# Designing a nanobody against a Sporosarcina HTH cro/C1-type protein

The target is an HTH cro/C1-type domain-containing protein from an unclassified Sporosarcina.

Target sequence: MDIGKFLRQCRKDHGMKQEELAFALNINQSDVSKIERGEKYPALDIFRNWTVQTQAIDLGIAFLYGTEILNTLPDIINTMSTMVAGIIHLF

Starting nanobody, numbered sequentially along the chain: QVQLQESGGGLVQAGGSLRLSCAASGNISSIRGIGWYRQAPGKEREFVAAILGEEITIYADSVKGRFTISRDNAKNTVYLQMNSLKPEDTAVYYCASLFGEYWGQGTQVTVSS

Every structure here is computed, and every gain, loss or neutral effect is an estimate rather than a measurement.

## L52F + I56R

The first mutant puts an aromatic ring and a positive charge into the binder's CDR2. The baseline, meaning the best design so far, is the starting nanobody. It has no reliable modelled position on the target, so L52 and I56 have no assignable contacts.

The pair is predicted to be deleterious. The mutant's placement is also uncertain, which leaves no structural explanation.

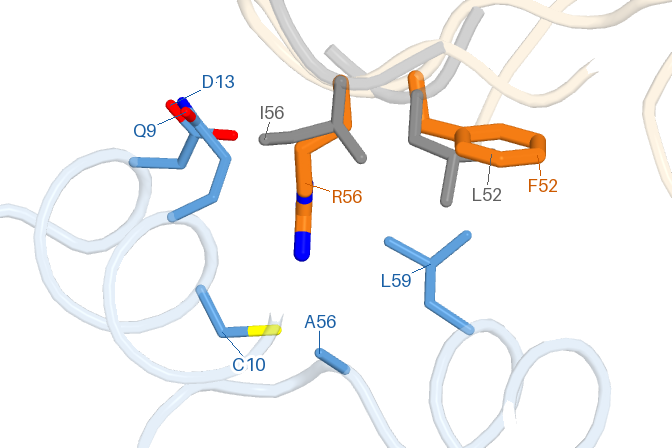
I56R and L52F near target Q9, D13 and L59, with the old binder laid onto the new pose, old side chains gray, new ones orange and target residues blue. Each close-up shows one of several predicted models, with close polar atoms joined by dashes; only those that persist from model to model count as bonds in the text.

## R32Y + I56Y

Tyrosines replace the binder's R32 in CDR1 and I56 in CDR2, neither of which has known partners.

The predicted effect is deleterious. Tyrosine can both pack and hydrogen bond, but no dependable pose emerges to show it doing either.

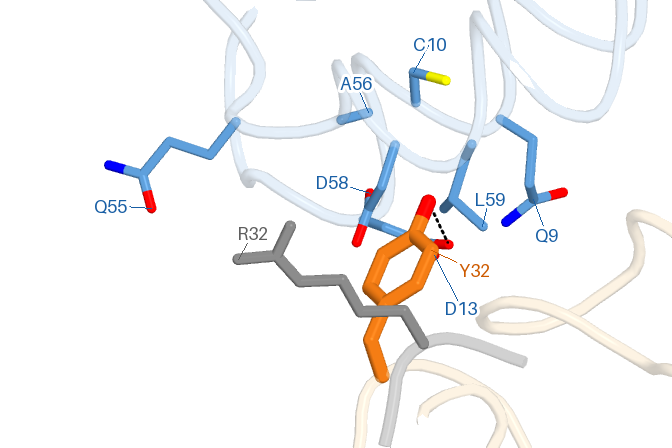
R32Y near target D13, Q55, D58 and L59.

## L52V + L98I + F99I

Three hydrophobic binder residues with undefined contacts, one in CDR2 and two in CDR3, become beta-branched.

Together these substitutions are predicted to be deleterious. The nanobody still finds no clear site, so the cause is unknown.

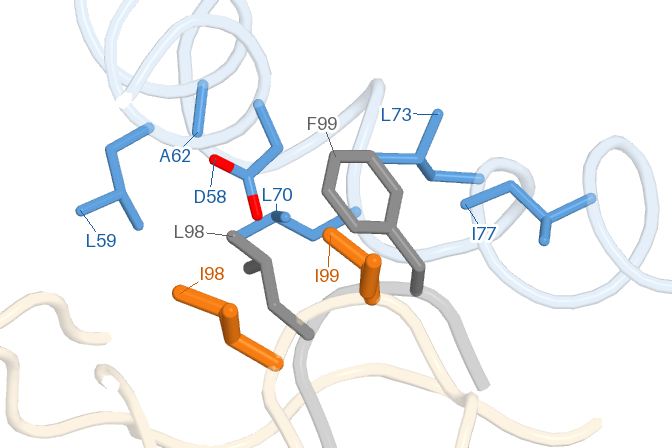
F99I and L98I near target L59, A62, L70 and L73.

## E55S + F99K

This mutant removes a negative charge from CDR2 and trades a CDR3 ring for a positive charge. Neither original residue has an established contact.

The more positive nanobody is predicted to fare worse, and its docking is too uncertain to say why.

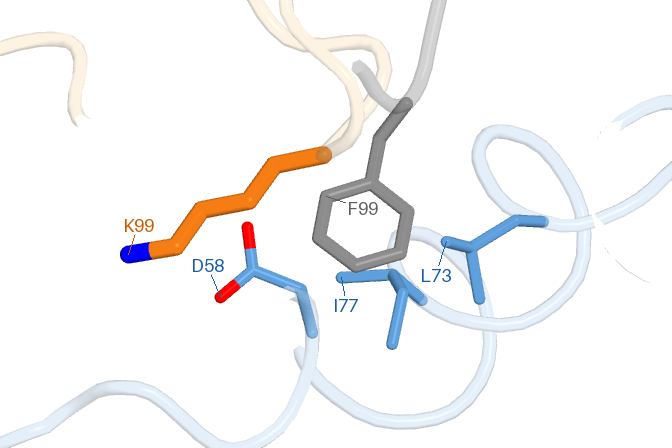
F99K near target D58, L73 and I77.

## R32V + L52Q + E54D

In the still unplaced baseline, binder R32 loses its charge, L52 becomes polar and E54 shortens by one carbon.

The prediction is deleterious. Without a trustworthy complex, the three effects cannot be interpreted.

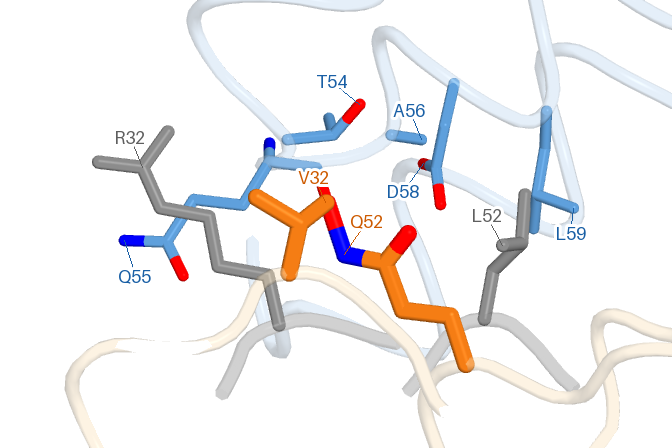
L52Q and R32V near target Q55, D58 and L59, with the old binder laid onto the new pose.

## L52V + I56V + L98Q

Two aliphatic CDR2 side chains shrink, and L98 in CDR3 becomes an amide. None has identifiable partners in the baseline.

This combination is predicted to be deleterious. It offers less hydrophobic surface, though no reliable pose links that to the outcome.

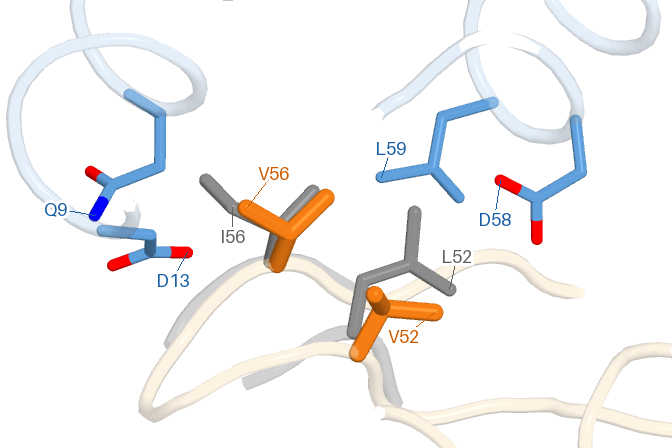
I56V and L52V near target Q9, D13, D58 and L59.

## I56K + G100I

Lysine replaces I56 in CDR2, and isoleucine replaces the flexible G100 in CDR3. The contacts of both old residues are undetermined.

A deleterious effect is predicted, again without a settled interface to explain it. The starting sequence remains the baseline.

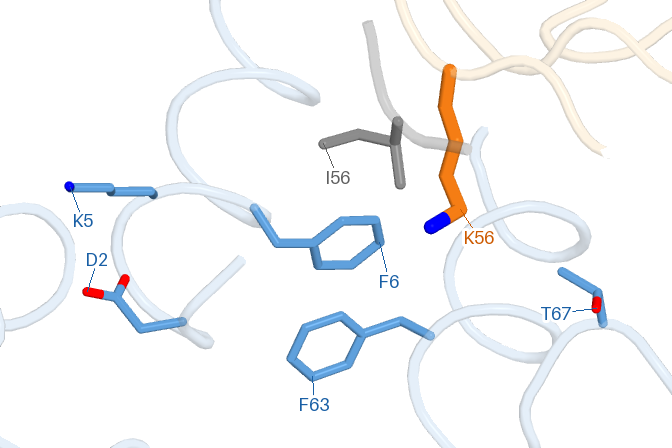
I56K near target D2, K5, F6 and F63.

## L52I + I58W

Both substitutions lie in CDR2, at positions without defined contacts. One moves a side-chain branch, and the other adds a large indole ring.

The pair is predicted to be beneficial, and a credible pose appears. Binder I52 packs against target F6, Q9 and L59. Binder W58 lies across target M1, A62, F63, G66, T67 and L70 and hydrogen bonds to the A62 backbone.

Small residues such as A62 and G66 leave room on a helix surface for a broad ring. That may anchor the nanobody, although the two substitutions are not separated. Both enter the baseline.

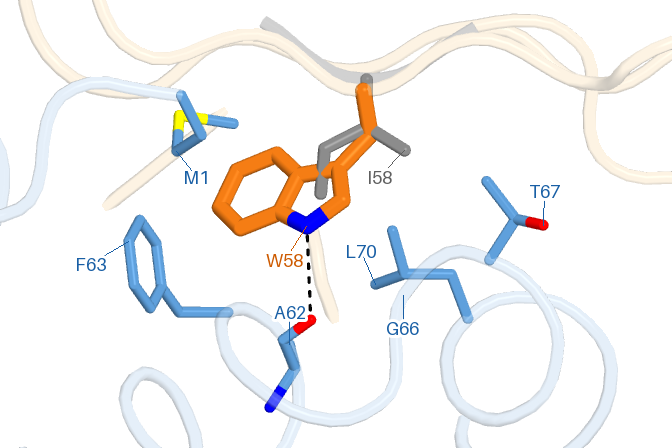
I58W beside target M1, A62, F63, G66, T67 and L70.

## G33A + L98F

Binder G33 in CDR1 has no persistent target contact, while L98 in CDR3 rests against target L70. Both are enlarged.

The mutant is predicted to be deleterious, and its pose becomes unreliable. The earlier contacts do not explain this or single out either substitution, and the baseline stands.

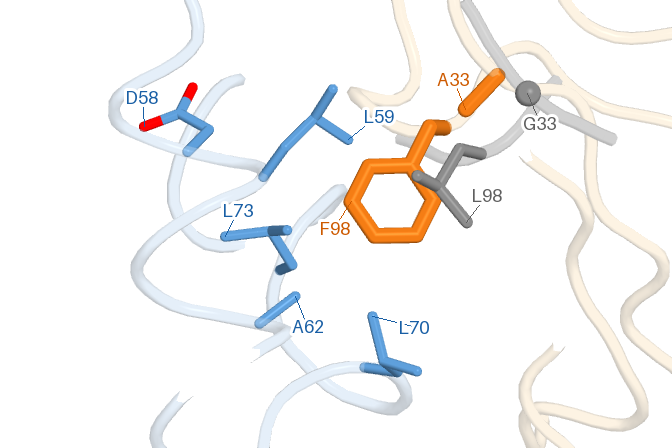
L98F and G33A near target L59, A62, L70 and L73.

## G53L + E55N + L98F

In the baseline, binder G53 only grazes target Q9, E55 forms a salt bridge with target K5, and L98 contacts target L70.

The predicted effect is strongly beneficial. Binder L53 now packs against target F6, Q9, D13 and L59. N55 hydrogen bonds to target K5 and Q9 through both side chain and backbone, and F98 reaches target L59 and A62 as well as L70. The binder's E54 backbone also bonds to Q9, although W58 loses its contacts with A62.

Leucine probably fills space that glycine left empty, while an amide suits the polar edge of the site. L98F has now appeared in both a loss and a gain, so its partners evidently matter. All three are carried forward.

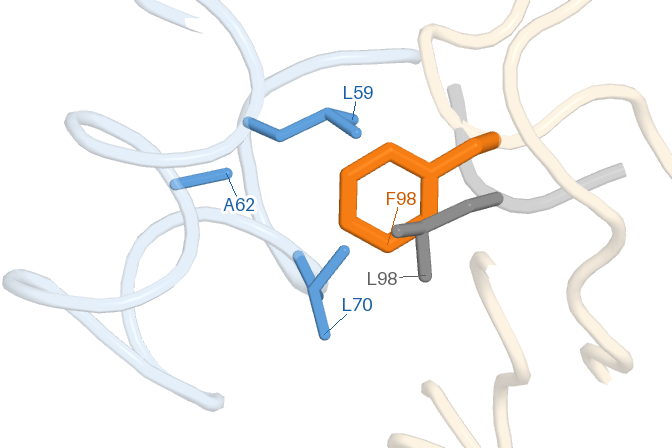
L98F beside target L59, A62 and L70.

## E54Y + I56L

Binder E54 hydrogen bonds to target Q9 through its backbone. Nearby, I56 packs against target K5, F6, Q9 and F63.

Changing the two is predicted to be deleterious. Y54 keeps the backbone bond and adds contacts with target Q9, K12 and D13, while L56 trades target F63 for M1. Binder N55 loses its backbone bond to K5, and F47 leaves target T67.

The new surface contacts may not compensate for a poorer fit around F63. The baseline is unchanged.

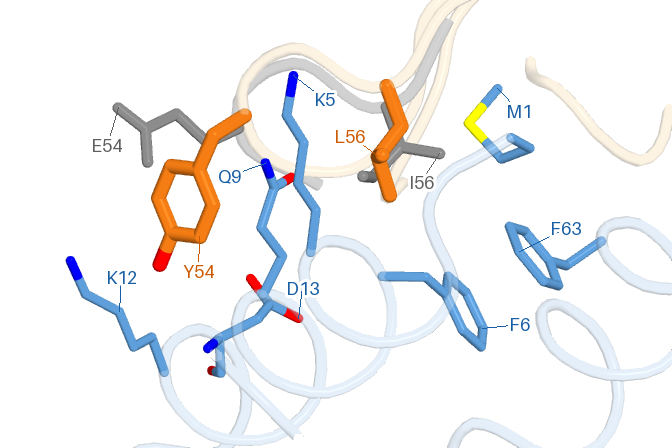
I56L and E54Y beside target M1, K5, F6, Q9, K12, D13 and F63.

## W58F + F98L

Binder W58 covers target F63, G66, T67 and L70, and binder F98 touches target L59, A62 and L70. Both are made smaller.

The prediction is neutral. F58 retains most of the tryptophan's footprint, exchanging T67 for A62. L98 touches only L70, and binder F99 loses target L59.

A smaller aromatic ring seems adequate at binder position 58, and F98 is not indispensable in this setting. With no gain, the baseline keeps W58 and F98.

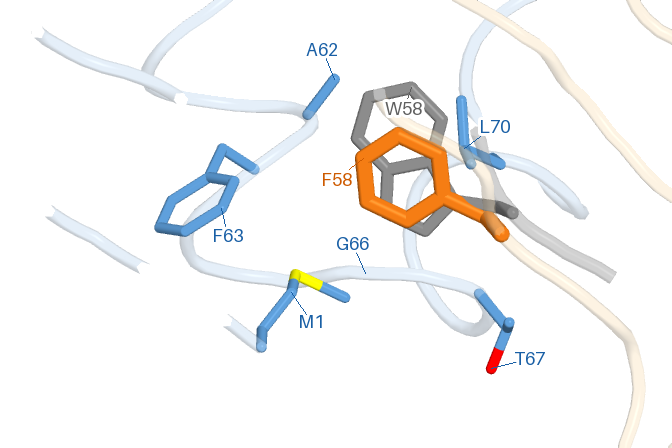
W58F beside target A62, F63, G66, T67 and L70.

## G33A + Y59Q

Binder G33 still makes no lasting contact, and Y59 in CDR2 just brushes target T67.

This mutant is predicted to be beneficial. A33 only grazes target L59 and Q59 has no stable partner, so the main changes lie elsewhere. Binder R32 gains a salt bridge to target D13, A50 meets target L70, and I52 reaches target F63. Meanwhile, framework residues Y37, R45 and F47 each lose an interaction.

The effect is probably indirect, perhaps because alanine restricts the backbone next to R32, but Y59Q could contribute too. Both join the baseline, including G33A, which was deleterious alongside L98F in an earlier background.

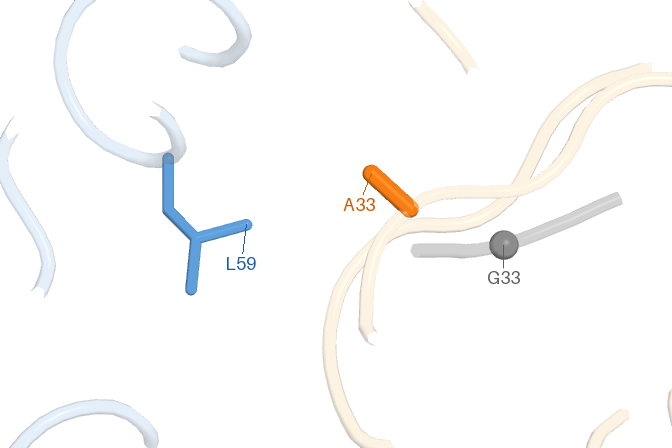
G33A beside target L59.

## I52L + L53G + F98L

Three binder positions revert to their starting residues. I52 currently packs on target F6, L59 and F63; L53 on F6, Q9, C10, D13 and L59; and F98 on A62, G66, I69 and L70.

The reversion is predicted to be strongly deleterious. L52 loses F63, G53 barely reaches Q9, and L98 keeps only L70. The nanobody shifts, gaining framework contacts but breaking the salt bridge between its R32 and target D13.

Removing so much hydrophobic packing probably unseats the loops. The baseline is retained.

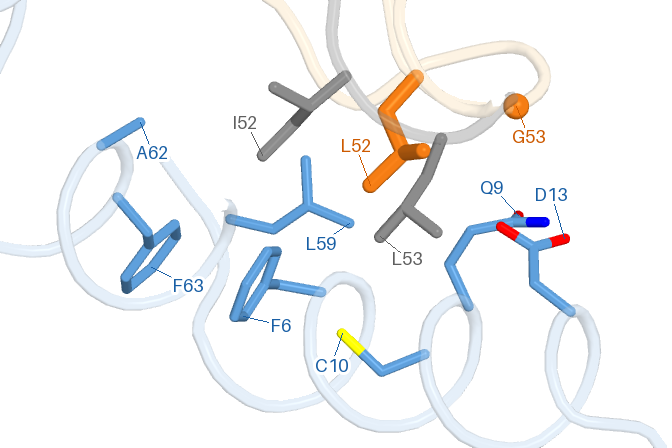
I52L and L53G beside target F6, Q9, C10, D13, L59 and F63.

## I34M + I52L + F98L

Binder I34 in CDR1 has no regular target contact. I52 sits against target F6, L59 and F63, and F98 against target A62, G66, I69 and L70. L53 is left in place.

Here too the prediction is strongly deleterious. M34 makes no steady contact, L52 touches A62 and F63 but loses F6 and L59, and L98 again holds only L70.

F98L was tolerated in the neutral mutant, so isoleucine's shape at position 52 may matter. However, the baseline has changed since then, and M34 could disturb the nanobody's own packing. Nothing is carried forward.

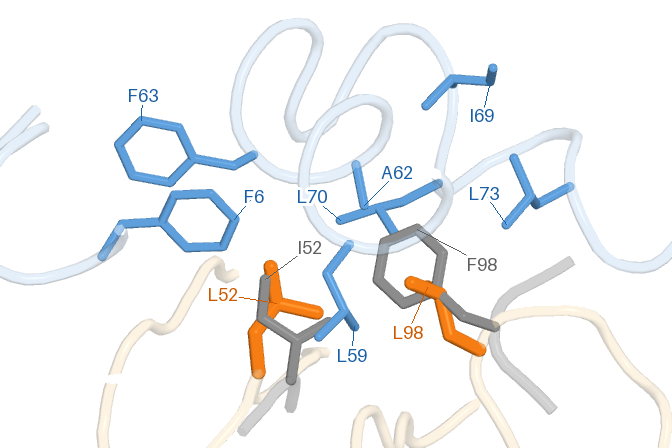
I52L and F98L beside target F6, L59, A62, F63, I69 and L70.

## N55E + W58L

Binder N55 hydrogen bonds to target K5 and Q9, while W58 spans target A62, F63, G66 and L70.

A strongly deleterious effect is predicted. E55 forms a salt bridge with K5 and still bonds to Q9, but L58 makes only glancing contacts with A62, G66 and T67. Binder I52 and L53 both lose target F6.

Since the polar contacts survive, the missing ring is the likelier cause. Leucine apparently cannot cover this surface as tryptophan and phenylalanine do. The baseline stays.

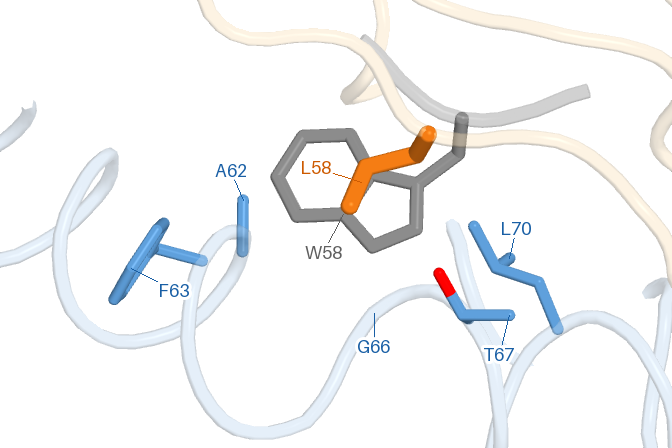
W58L beside target A62, F63, G66, T67 and L70.

## F98W + F99V

These CDR3 phenylalanines share one target helix, with F98 on A62, G66, I69 and L70 and F99 on D58, I61, A62 and I69. One grows and the other shrinks.

The exchange is predicted to be strongly deleterious and is not kept. W98 reaches target L73 but loses G66 and I69, and V99 scarcely touches target D58. Extra bulk at one position seems unable to replace the ring lost next door.

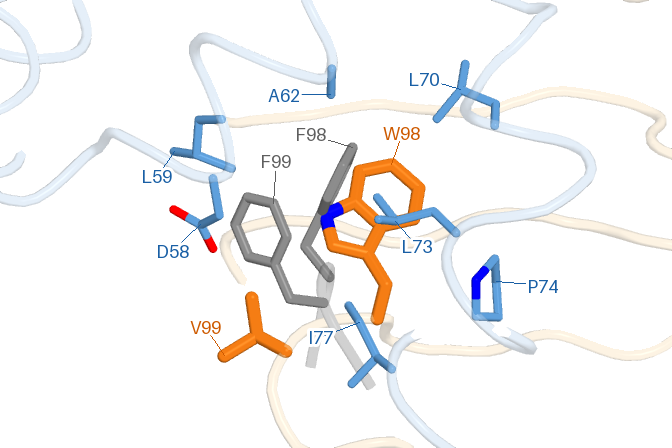
F98W and F99V beside target D58, L59, A62, L70 and L73.

## R32T + E54P

Binder R32 forms salt bridges with target D13 and D58, hydrogen bonds to the target Q55 backbone and packs on target L59. The binder's E54 backbone bonds to target Q9.

The predicted outcome is strongly deleterious, with no reliable pose remaining. Threonine is too short and uncharged to bridge the aspartates, while proline lacks a backbone NH and constrains the loop. Either could be responsible, and the baseline holds.

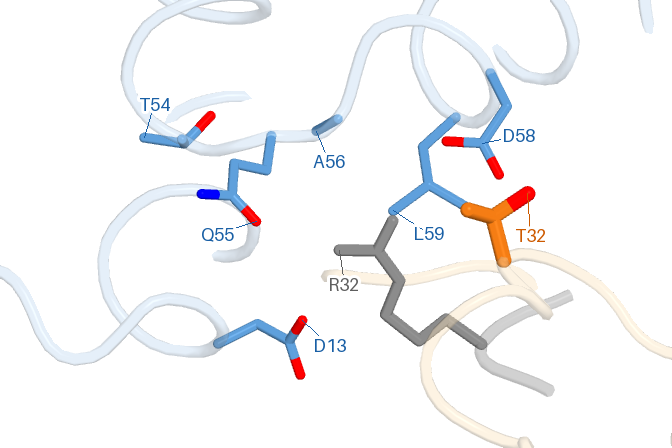
R32T near target D13, Q55, D58 and L59, with the mutant laid onto the baseline pose.

## R32E + F99D

Acidic residues replace binder R32, which bridges target D13 and D58, and F99, which packs on target D58, I61, A62 and I69.

This pair is predicted to be strongly deleterious, and the pose becomes uncertain. Both new carboxylates would approach target D58, so repulsion together with lost packing is a plausible explanation. Neither substitution is adopted.

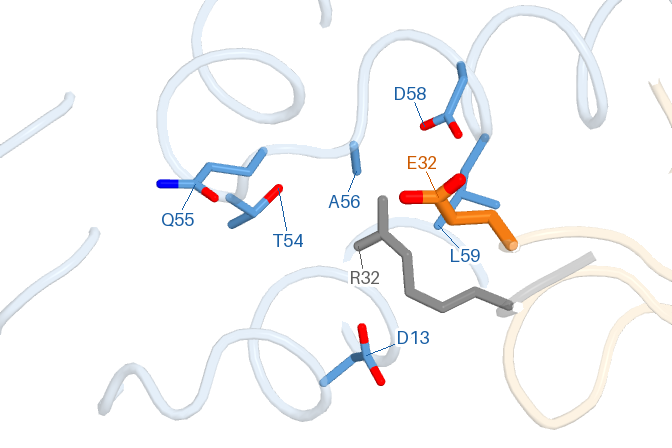
R32E near target D13, Q55, D58 and L59, with the mutant laid onto the baseline pose.

## The resulting design

The best design carries G33A + L52I + G53L + E55N + I58W + Y59Q + L98F. It is predicted to be far better than the start and has a confidently modelled interface.

Final sequence: QVQLQESGGGLVQAGGSLRLSCAASGNISSIRAIGWYRQAPGKEREFVAAIILENITWQADSVKGRFTISRDNAKNTVYLQMNSLKPEDTAVYYCASFFGEYWGQGTQVTVSS

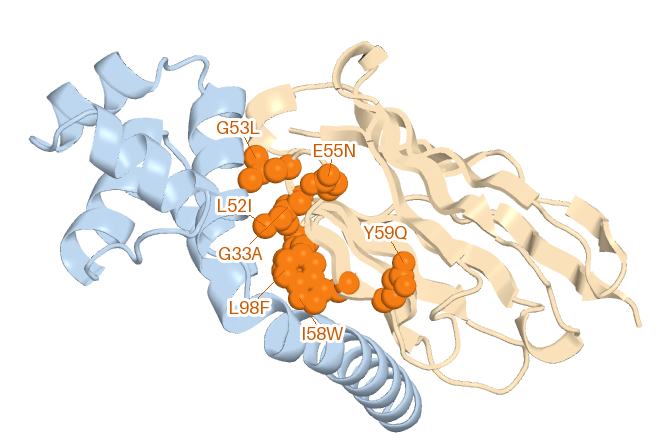
The whole final complex, with the target pale blue, the binder pale orange and side chains that differ from the start as orange spheres.

## What this target wants from a binder

The predictions favor close hydrophobic packing on a mostly helical surface. Around target F6, L59 and F63, they favor aliphatic side chains, supplied by binder I52, L53 and I56. Across target A62, G66 and L70, they favor an aromatic at binder position 58, either tryptophan or phenylalanine. Binder F98 and F99 extend this cover to target I61 and I69, and the framework reaches target P74, I77 and N78.

At the edges, the models favor a long positive side chain, binder R32, between target D13 and D58, and hydrogen bonds from binder N55 and the E54 backbone to the K5 and Q9 patch of the target. A33 and Q59 in the binder may help indirectly.

The predictions disfavor acidic residues facing target D58, proline at binder position 54, leucine at 52 or 58, and small side chains at 53 or 99. Every substitution was tried in combination, so these preferences are inferences that can depend on the surrounding sequence.